The target was dephospho-CoA kinase from Blochmanniella pennsylvanica.

Target sequence: MSYIVALTGGICSGKSVVAKKFSNLSKKVSVIDADVISKNITQPGSIALRMITKHFGPHILFSNGSLNRSMLKKIIFFNPKDKEWLEQLLHPLIRKETQKTINILSNRSSYILWVVPLLIENNLQKYADHILMIDVHVDIQLNRIISRDKIHKQYAENILLSQVSRQHRLNYADNVIENNKSIDGMTQHIHNLHRDYLKAEKTTTKKTIFSK

Starting binder sequence: NKQFEKIVKDLKKEQRYIRKNRDTLSEEELEELNRRYDLGIFGLMGLYQNLKEKGELTPEEEEEMKKRIQDLMEDN

Predicted starting complex, target first:
């Protein structure tokens, strides 16, 4: 079974760019994107989307039949019963699809980069062999959010408050990449980590994902 | 809370602009304005959660903020 490196960091920390740089170094690296798995499970035609629509009503869908995730997020924020129902539906499906994907990719990968934006917030750190954190100073992170999303500074500041603090996140990191400057400044660090992850011993005992 | 009131004021202004101009804005412009409005709502949610976790809201203030955020979500 492949060595699993969880890649995480706060909003606008550069997770996708870093993941791409790792995957471009070698075909021995495979990427699993937790957000892609979640979207696929709830795509039009899926059993999960039908159950969500039955529970919340058809207004949760866009006209093209896809899930309005922004609307769902708003509905469940103040409704813990609905949030729990949704999580009980989705967690087993996400777990199953993630493990299936790991099993497929392990046949051709030396290690798997598991991209999980909300790793710490969702208490998923225990399911990875190694935690790679992208660290960005809060002021730089804030400016990236404002530039990307074209929103008021106060909106961006408060969105950041919904995530765990930078210091809390760093307490879980086994390795840290700083993305305060340019992507080119991270290149040598990424190469060094890649080399270390290629050498990492594979466990001889398979575990179901989230079994720890 | 001054920050909460400022964001609510900004969101009501954005909402009125969208409603007034719905028929004249392009689909792309409407999508962008609605996306920015949703991010403002998520900002209010973040502020509410942070104040609640710090214990800076009375039960009455907590319920008032919740209702005001819900009203902004329903009016759009």
């Amino acid at each position: 079974m492949s060595y699993i490196v969880a890649l995480t960091g706060g909003i606008c920390s550069g997770k996708s760019v870093v993941a791409k740089k790792f995957s471009n170094l070698s075909k021995k690296v495979s990427v699993i994107d937790a957000d892609v798995i979640s979207k696929n499970i709830t795509q039009p035609g899926s059993i999960a989307l039908r159950m969500i629509t039955k529970h919340f009503g058809p207004h949760i869908l866009f006209s093209n039949g896809s899930l309005n995730r922004s609307m769902l997020k708003k509905i469940i924020f103040f409704n813990p019963k609905d949030k729990e129902w949704l999580e009980q539906l989705l967690h087993p499906l996400i777990r199953k699809e993630t493990q299936k994907t790991i099993n497929i990719l392990s046949n051709r990968s030396s290690y798997i980069l598991w991209v999980v934006p909300l790793l710490i917030e969702n208490n998923l750190q225990k399911y990875a062999d190694h935690i790679l954190m992208i660290d960005v100073h809060v002021d730089i992170q804030l400016n990236r959010i404002i530039s990307r999303d074209k929103i008021h500074k106060q909106y961006a500041e408060n969105i950041l408050l919904s995530q765990v603090s930078r210091q809390h996140r760093l307490n879980y990191a086994d390795n840290v990449i700083e993305n305060n400057k340019s992507i080119d400044g991270m290149t040598q660090h990424i190469h060094n980590l890649h080399r270390d992850y290629l050498k990492a011993e594979k466990t001889t005992t398979k575990k179901t994902i989230f079994s720890k | 809370n001054k920050q909460f009131e400022k964001i609510v004021k900004d969101l009501k202004k954005e909402q009125r602009y969208i409603r007034k101009n719905r028929d004249t804005l392009s689909e792309e412009e409407l999508e962008e304005l609605n996306r920015r409005y949703d991010l403002g709502i998520f900002g209010l949610m973040g502020l509410y959660q942070n104040l609640k976790e710090k214990g800076e809201l009375t039960p009455e203030e907590e319920e008032e903020m919740k209702k005001r955020i819900q009203d902004l979500m329903e009016d759009n």

Every structure and every change in binding described here was predicted by computation, not measured.

## Round 1: Phe42→Val

In the starting design, Phe42 on the binder's second helix rested against the target's Ser70, Lys73 and Lys74. Replacing it with valine was predicted to impair binding severely.

The variant could not be placed on the target with confidence. A phenyl ring can lie along the hydrocarbon stems of lysines, whereas valine is short and branched at its β-carbon, a shape that helices disfavor. Both drawbacks may have mattered. The starting sequence remained the working design.

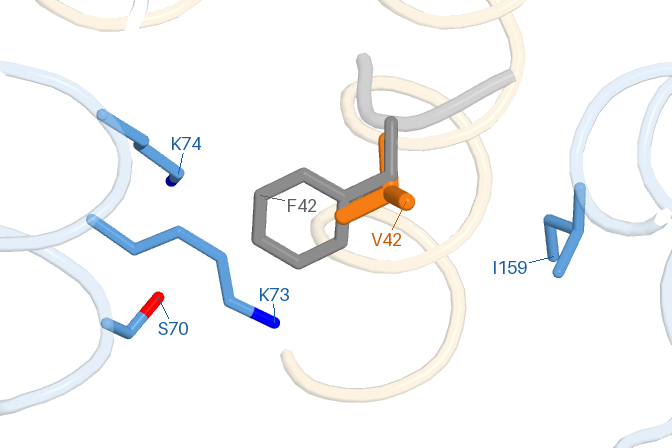
Phe42→Val beside target Ser70, Lys73, Lys74 and Ile159, with the old side chain in gray, the new one in orange and target residues in blue. Here and below, any dashes link polar atoms that lie close in one sampled model; some don't hold up in repeat predictions, and the text doesn't count them.

## Round 2: Arg35→Val/Phe42→Tyr

This round changed the same ring along with the binder's Arg35, which formed a salt bridge with target Asp149 and hydrogen-bonded to its backbone. The pair was predicted to be very harmful and was dropped.

Again no reliable arrangement of the complex emerged. Valine cannot supply arginine's charge, and tyrosine's hydroxyl may have been hard to accommodate, but the two effects could not be separated.

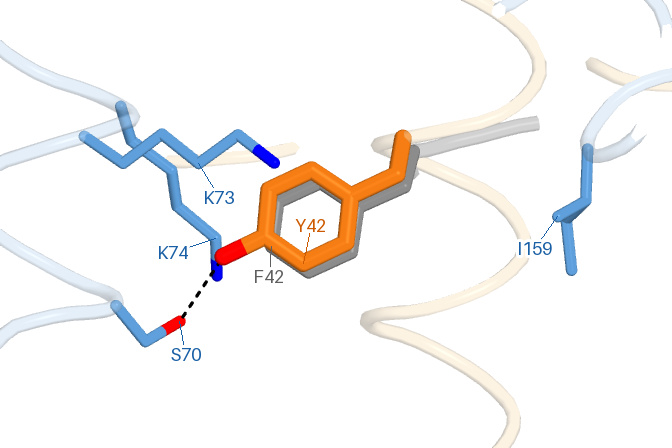
Phe42→Tyr with target Ser70, Lys73, Lys74 and Ile159.

## Round 3: Gly43→Tyr/Gln49→His

On binder helix 2, Gly43 only grazed the target's Tyr155, Asn158 and Ile159, and Gln49 brushed its Phe77. The variant was predicted to bind far more weakly than the working design.

Tyr43 pressed against target Ile151, Tyr155 and Ile159, while His49 found no lasting partner. On helix 1, the binder's Ile7, Leu11 and Glu14 lost contacts with target Gln154, Tyr155 and His152, respectively. A bulky ring in glycine's place may have wedged that helix away.

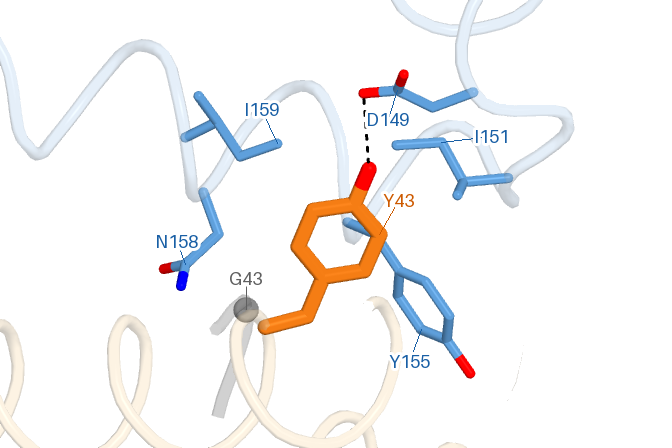
Gly43→Tyr among target Asp149, Ile151, Tyr155, Asn158 and Ile159.

## Round 4: Phe42→Ile

Isoleucine replaced the binder ring that lay against target Ser70, Lys73 and Lys74. This single change was predicted to impair binding greatly, so Phe42 stayed.

Ile42 made no persistent contact. The binder also lost Glu14's hydrogen bond to target His152 and Leu47's contact with target Asn158. Being hydrophobic was apparently not enough here: like valine, isoleucine is β-branched and lacks the ring's reach and flat face.

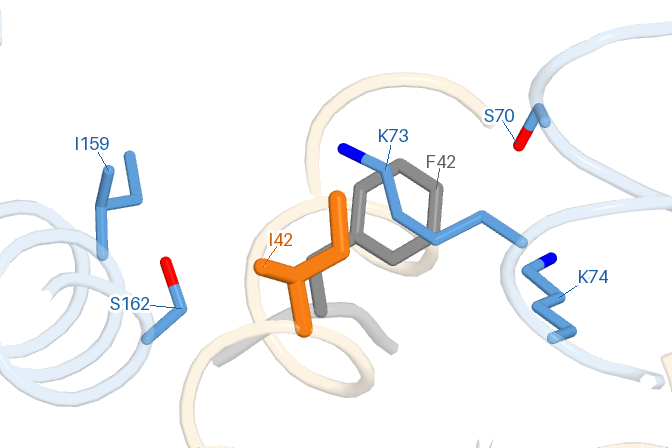
Phe42→Ile near target Ser70, Lys73, Lys74, Ile159 and Ser162.

## Round 5: Ile7→Val

Ile7, on binder helix 1, sat against the target's Gln154 and Tyr155. Shortening it by one carbon was predicted to improve binding, and Val7 entered the working design.

Valine kept the same partners, and the binder's Gln3, a helical turn away, now touched and hydrogen-bonded to target Asn158. The smaller side chain probably let this end of the helix settle closer. A change can thus show its effect at a neighboring position.

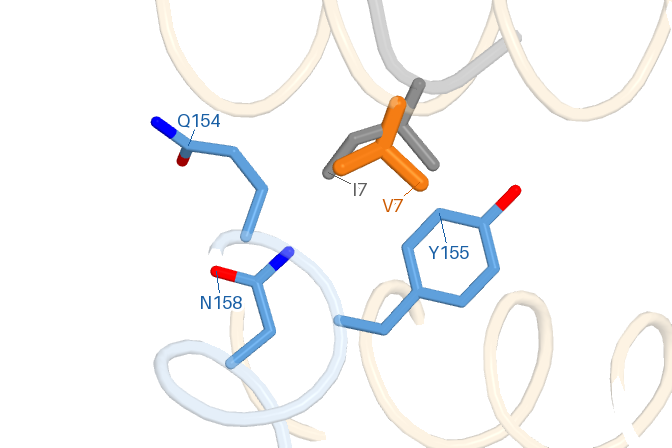
Ile7→Val with target Gln154, Tyr155 and Asn158.

## Round 6: Lys6→Pro/Gly46→Leu

Lys6 on binder helix 1 leaned on target Gln154, while Gly46 on helix 2 made only glancing contact with target Asn158, Leu161 and Ser162. Much weaker binding was predicted for the double change, and it was discarded.

Leu46 reached target Ile159 and Ser162, but Pro6 scarcely met Gln154, and the binder's Gln3 lost its hold on Asn158. Proline lacks the backbone NH that a helix uses for hydrogen bonding and may have distorted helix 1. Leucine could also have crowded the interface.

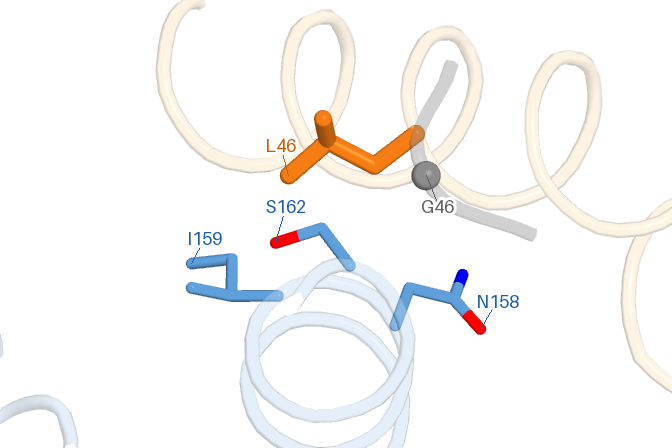
Gly46→Leu facing target Asn158, Ile159 and Ser162.

## Round 7: Phe42→Gln/Gly46→Ser

Polar residues replaced both the binder's ring beside target Ser70, Lys73 and Lys74 and its glycine near target Ser162. Together they were predicted to be harmless but no real help, so the working design did not change.

Gln42 only skimmed target Lys73, and Ser46 fitted against Ser162. The binder's Met45 and Ile69 gained contacts with target Lys74 and Phe77, while its Gln3 shifted from Asn158 to Gln154. The ring was therefore not indispensable. Serine may have compensated for its loss, or glutamine may suit the helix better than a β-branched residue does.

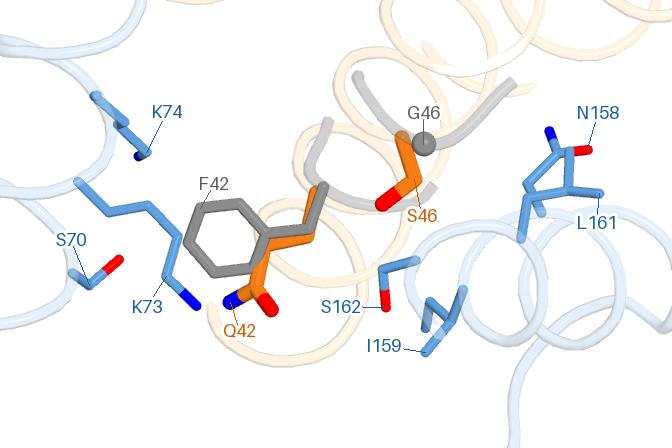
Phe42→Gln/Gly46→Ser with target Ser70, Lys73, Lys74, Asn158, Ile159, Leu161 and Ser162.

## Round 8: Phe42→Asp/Leu47→Ile

On binder helix 2, Phe42 lay along the target's lysines, and Leu47 touched its Asn158 and Leu161. These changes were predicted to be strongly harmful and were not kept.

Asp42 formed a salt bridge with target Lys73, and Ile47 retained leucine's partners, but the binder's Gln3, Val7 and Asp10 lost packing contacts. An exposed salt bridge competes with water and may have been a poor exchange for the ring, although the β-branched Ile47 could share the blame.

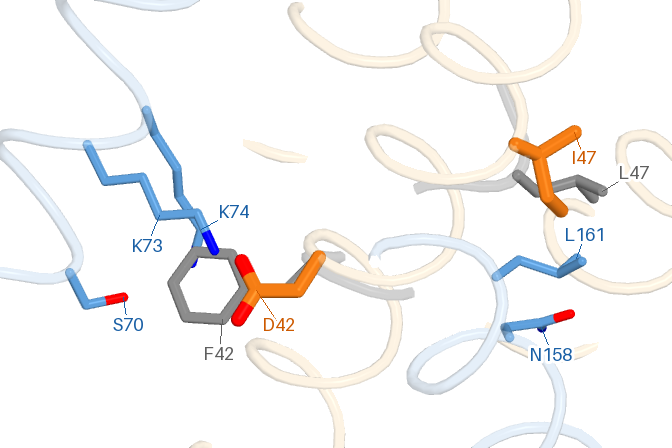
Phe42→Asp/Leu47→Ile beside target Ser70, Lys73, Lys74, Asn158 and Leu161.

## Round 9: Gln3→Arg/Val7→Thr

On binder helix 1, Gln3 hydrogen-bonded to target Asn158, and Val7 contacted target Gln154 and Tyr155. The new variant was predicted to bind more tightly and became the working design.

Arg3 formed a salt bridge with target Glu157, lay against Asn158 and used its own backbone to hydrogen-bond to Gln154. Thr7 stayed against Tyr155 and added a hydrogen bond to Asn158. Arginine offers a charge on a long arm, and threonine offers a hydroxyl within valine's shape. Either or both may have matched this polar stretch of target helix better.

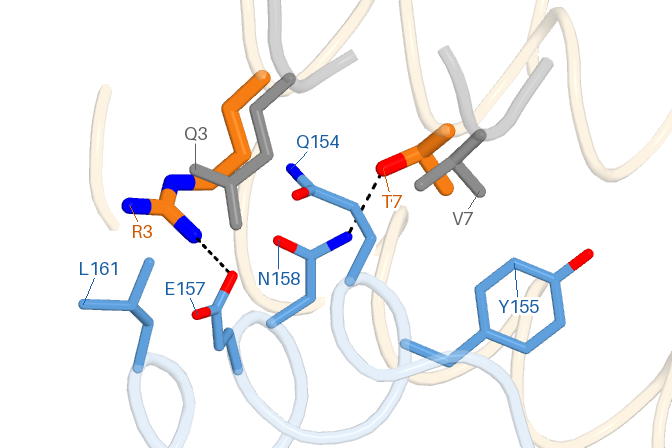
Gln3→Arg/Val7→Thr with target Gln154, Tyr155, Glu157, Asn158 and Leu161.

## Round 10: Asp38→Glu/Gly43→Ala

Asp38 on binder helix 2 made a salt bridge with target Lys74, and Gly43 lay just within reach of target Tyr155, Asn158 and Ile159. Adding a carbon to each was predicted to impair binding, so neither change was carried forward.

Glu38 preserved the salt bridge, and Ala43 nestled against Tyr155 and Ile159. However, the binder's Arg35 lost its salt bridge to target Asp149, and its Arg36 came away from Ile151. Even this little extra bulk may have shifted helix 2.

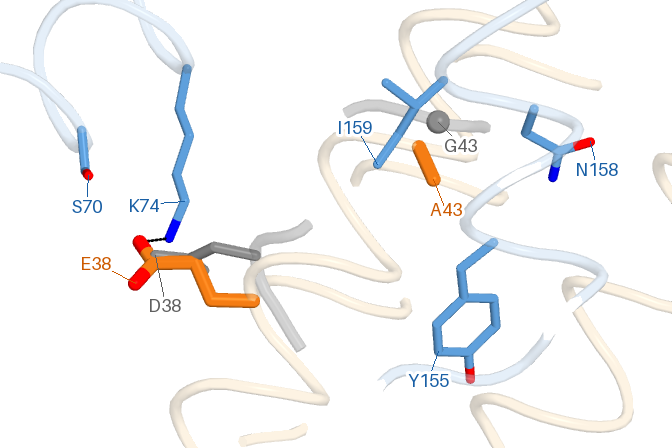
Asp38→Glu/Gly43→Ala near target Ser70, Lys74, Tyr155, Asn158 and Ile159.

## Round 11: Asp10→Leu/Glu14→Asp

Both acidic residues on binder helix 1 faced the target's His152 and Tyr155, with Asp10 resting against them and Glu14 hydrogen-bonding to them. The pair of changes was predicted to be helpful and joined the working design.

Leu10 covered target His152, Gln154 and Tyr155, and its backbone hydrogen-bonded to Tyr155. Asp14 kept glutamate's hydrogen bonds, while the binder's Arg3 and Thr7 gained new ones to target Asn158 and Gln154, respectively. Leucine plausibly gave the aromatic rings a better nonpolar surface, and the shorter acid may have drawn the helix in, but neither was tested alone.

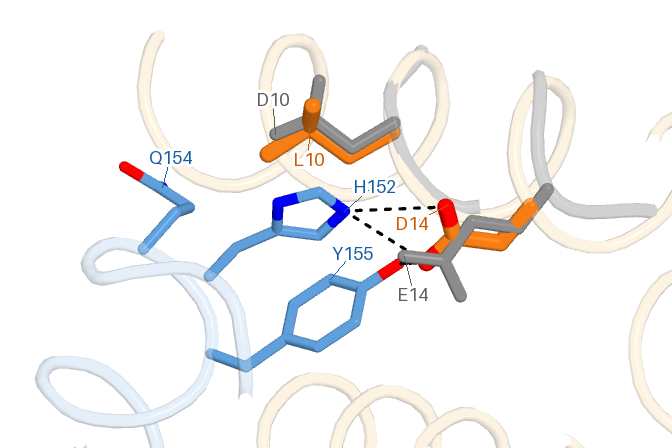
Asp10→Leu/Glu14→Asp with target His152, Gln154 and Tyr155.

## Round 12: Arg35→Thr/Phe42→Gln

The binder's Arg35 still paired with target Asp149, and its Phe42 still met target Ser70, Lys73 and Lys74. With both replaced, the binder was predicted to bind more weakly, and the working design stood.

Thr35 had no stable contact, and Gln42 only brushed Lys73. Because Gln42 had been tolerated in round 7, losing arginine's interactions was a likely cause. That inference is tentative, since the earlier variant also carried Ser46 and a different helix 1.

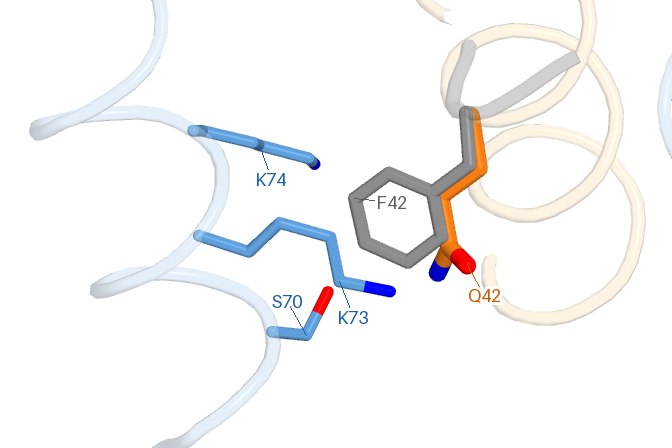
Phe42→Gln beside target Ser70, Lys73 and Lys74.

## Round 13: Leu10→Thr/Asn50→Leu

The binder's Leu10 spanned target His152, Gln154 and Tyr155, while Asn50 on helix 2 hydrogen-bonded to the backbone of target Leu161. Predicted binding was essentially unchanged, and the variant was not adopted.

Thr10 still touched His152 and Tyr155 and now hydrogen-bonded to Gln154. Leu50 traded asparagine's hydrogen bond for nonpolar contact with Leu161, and the binder's Arg3 lost its hydrogen bond to target Asn158. Gains and losses may have roughly cancelled.

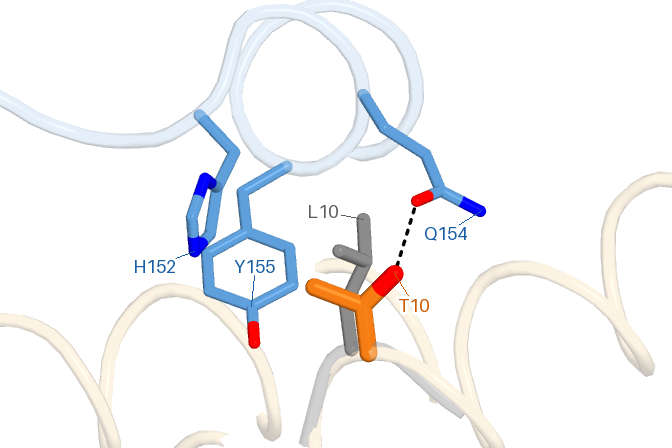
Leu10→Thr with target His152, Gln154 and Tyr155.

## Round 14: Asp14→Thr/Phe42→Leu

The binder's Asp14 hydrogen-bonded to target His152 and Tyr155, and its Phe42 lay across target Ser70, Lys73 and Lys74. This combination was predicted to be harmful and was set aside.

Thr14 hardly reached Tyr155, and Leu42 retained only Lys73. The backbone of the binder's Leu10 and Leu11 also stopped hydrogen-bonding to Tyr155. The carboxylate at position 14 may have organized this polar network, though reduced coverage at position 42 could also have contributed.

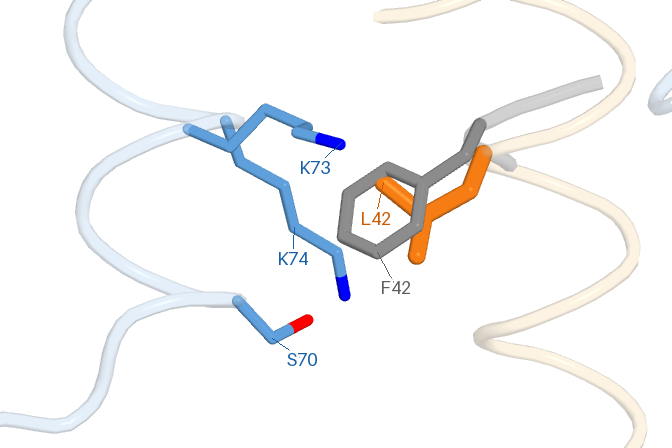
Phe42→Leu near target Ser70, Lys73 and Lys74.

## Round 15: Arg3→Leu/Gly40→Tyr

The binder's Arg3 engaged target Gln154, Glu157, Asn158 and Leu161, while Gly40 on helix 2 had only faint contact with target Tyr155. The changes were predicted to impair binding sharply and were rejected.

Leu3 touched only Gln154, with no salt bridge to Glu157. Tyr40 met Tyr155, but the binder's Thr7 and Leu11 lost their hydrogen bonds to the target. Removing the charge, crowding Tyr155, or both probably unseated helix 1.

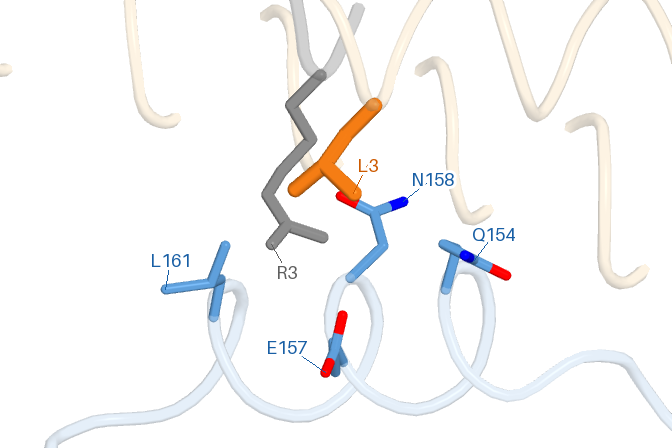
Arg3→Leu with target Gln154, Glu157, Asn158 and Leu161.

## The final design and what the target favors

The best design was the one reached in round 11, which was predicted to bind far more tightly than the start and had a confidently modelled interface. It carried Gln3→Arg/Ile7→Thr/Asp10→Leu/Glu14→Asp, all on helix 1.

Final binder sequence: NKRFEKTVKLLKKDQRYIRKNRDTLSEEELEELNRRYDLGIFGLMGLYQNLKEKGELTPEEEEEMKKRIQDLMEDN

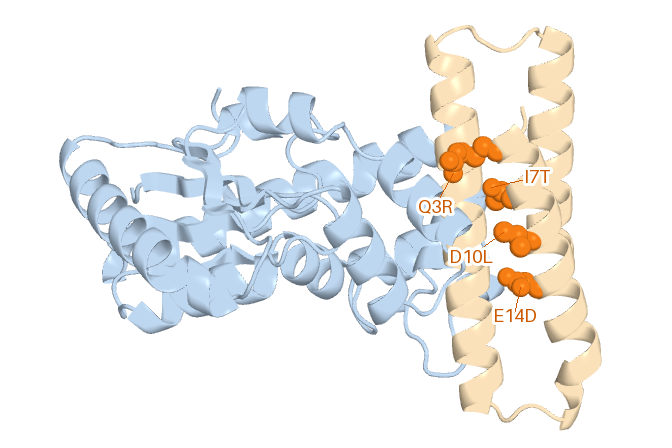
The whole final complex, with the target in pale blue, the binder in pale orange and side chains that differ from the start as orange spheres.

The predictions favor a binder whose first helix fits closely along the target from His152 to Asn158. That means a long, positive side chain at position 3 for target Glu157, a small hydrogen-bonding one at 7, leucine or perhaps threonine at 10, and an acid at 14 for target His152 and Tyr155. Most of these preferences came from paired changes, so their individual weights are uncertain.

On binder helix 2, the predictions favor keeping Arg35 opposite target Asp149 and Phe42 against target Lys73 and Lys74. Glutamine was tolerated at 42 only alongside Ser46. The modelled interface also uses an acid at binder position 38 for target Lys74, the binder's Leu39 against target Ile151 and Ile159, and its Met45, Tyr48 and Ile69 around target Phe77 and Phe78, although those nonpolar contacts were never varied directly.

The predictions argue most directly against β-branched residues at binder position 42. Paired changes also caution against tyrosine or aspartate there, proline in helix 1, enlarging Gly43, and bulky replacements for Gly40 or Gly46. At those glycines, new local contacts repeatedly came with the loss of established ones elsewhere.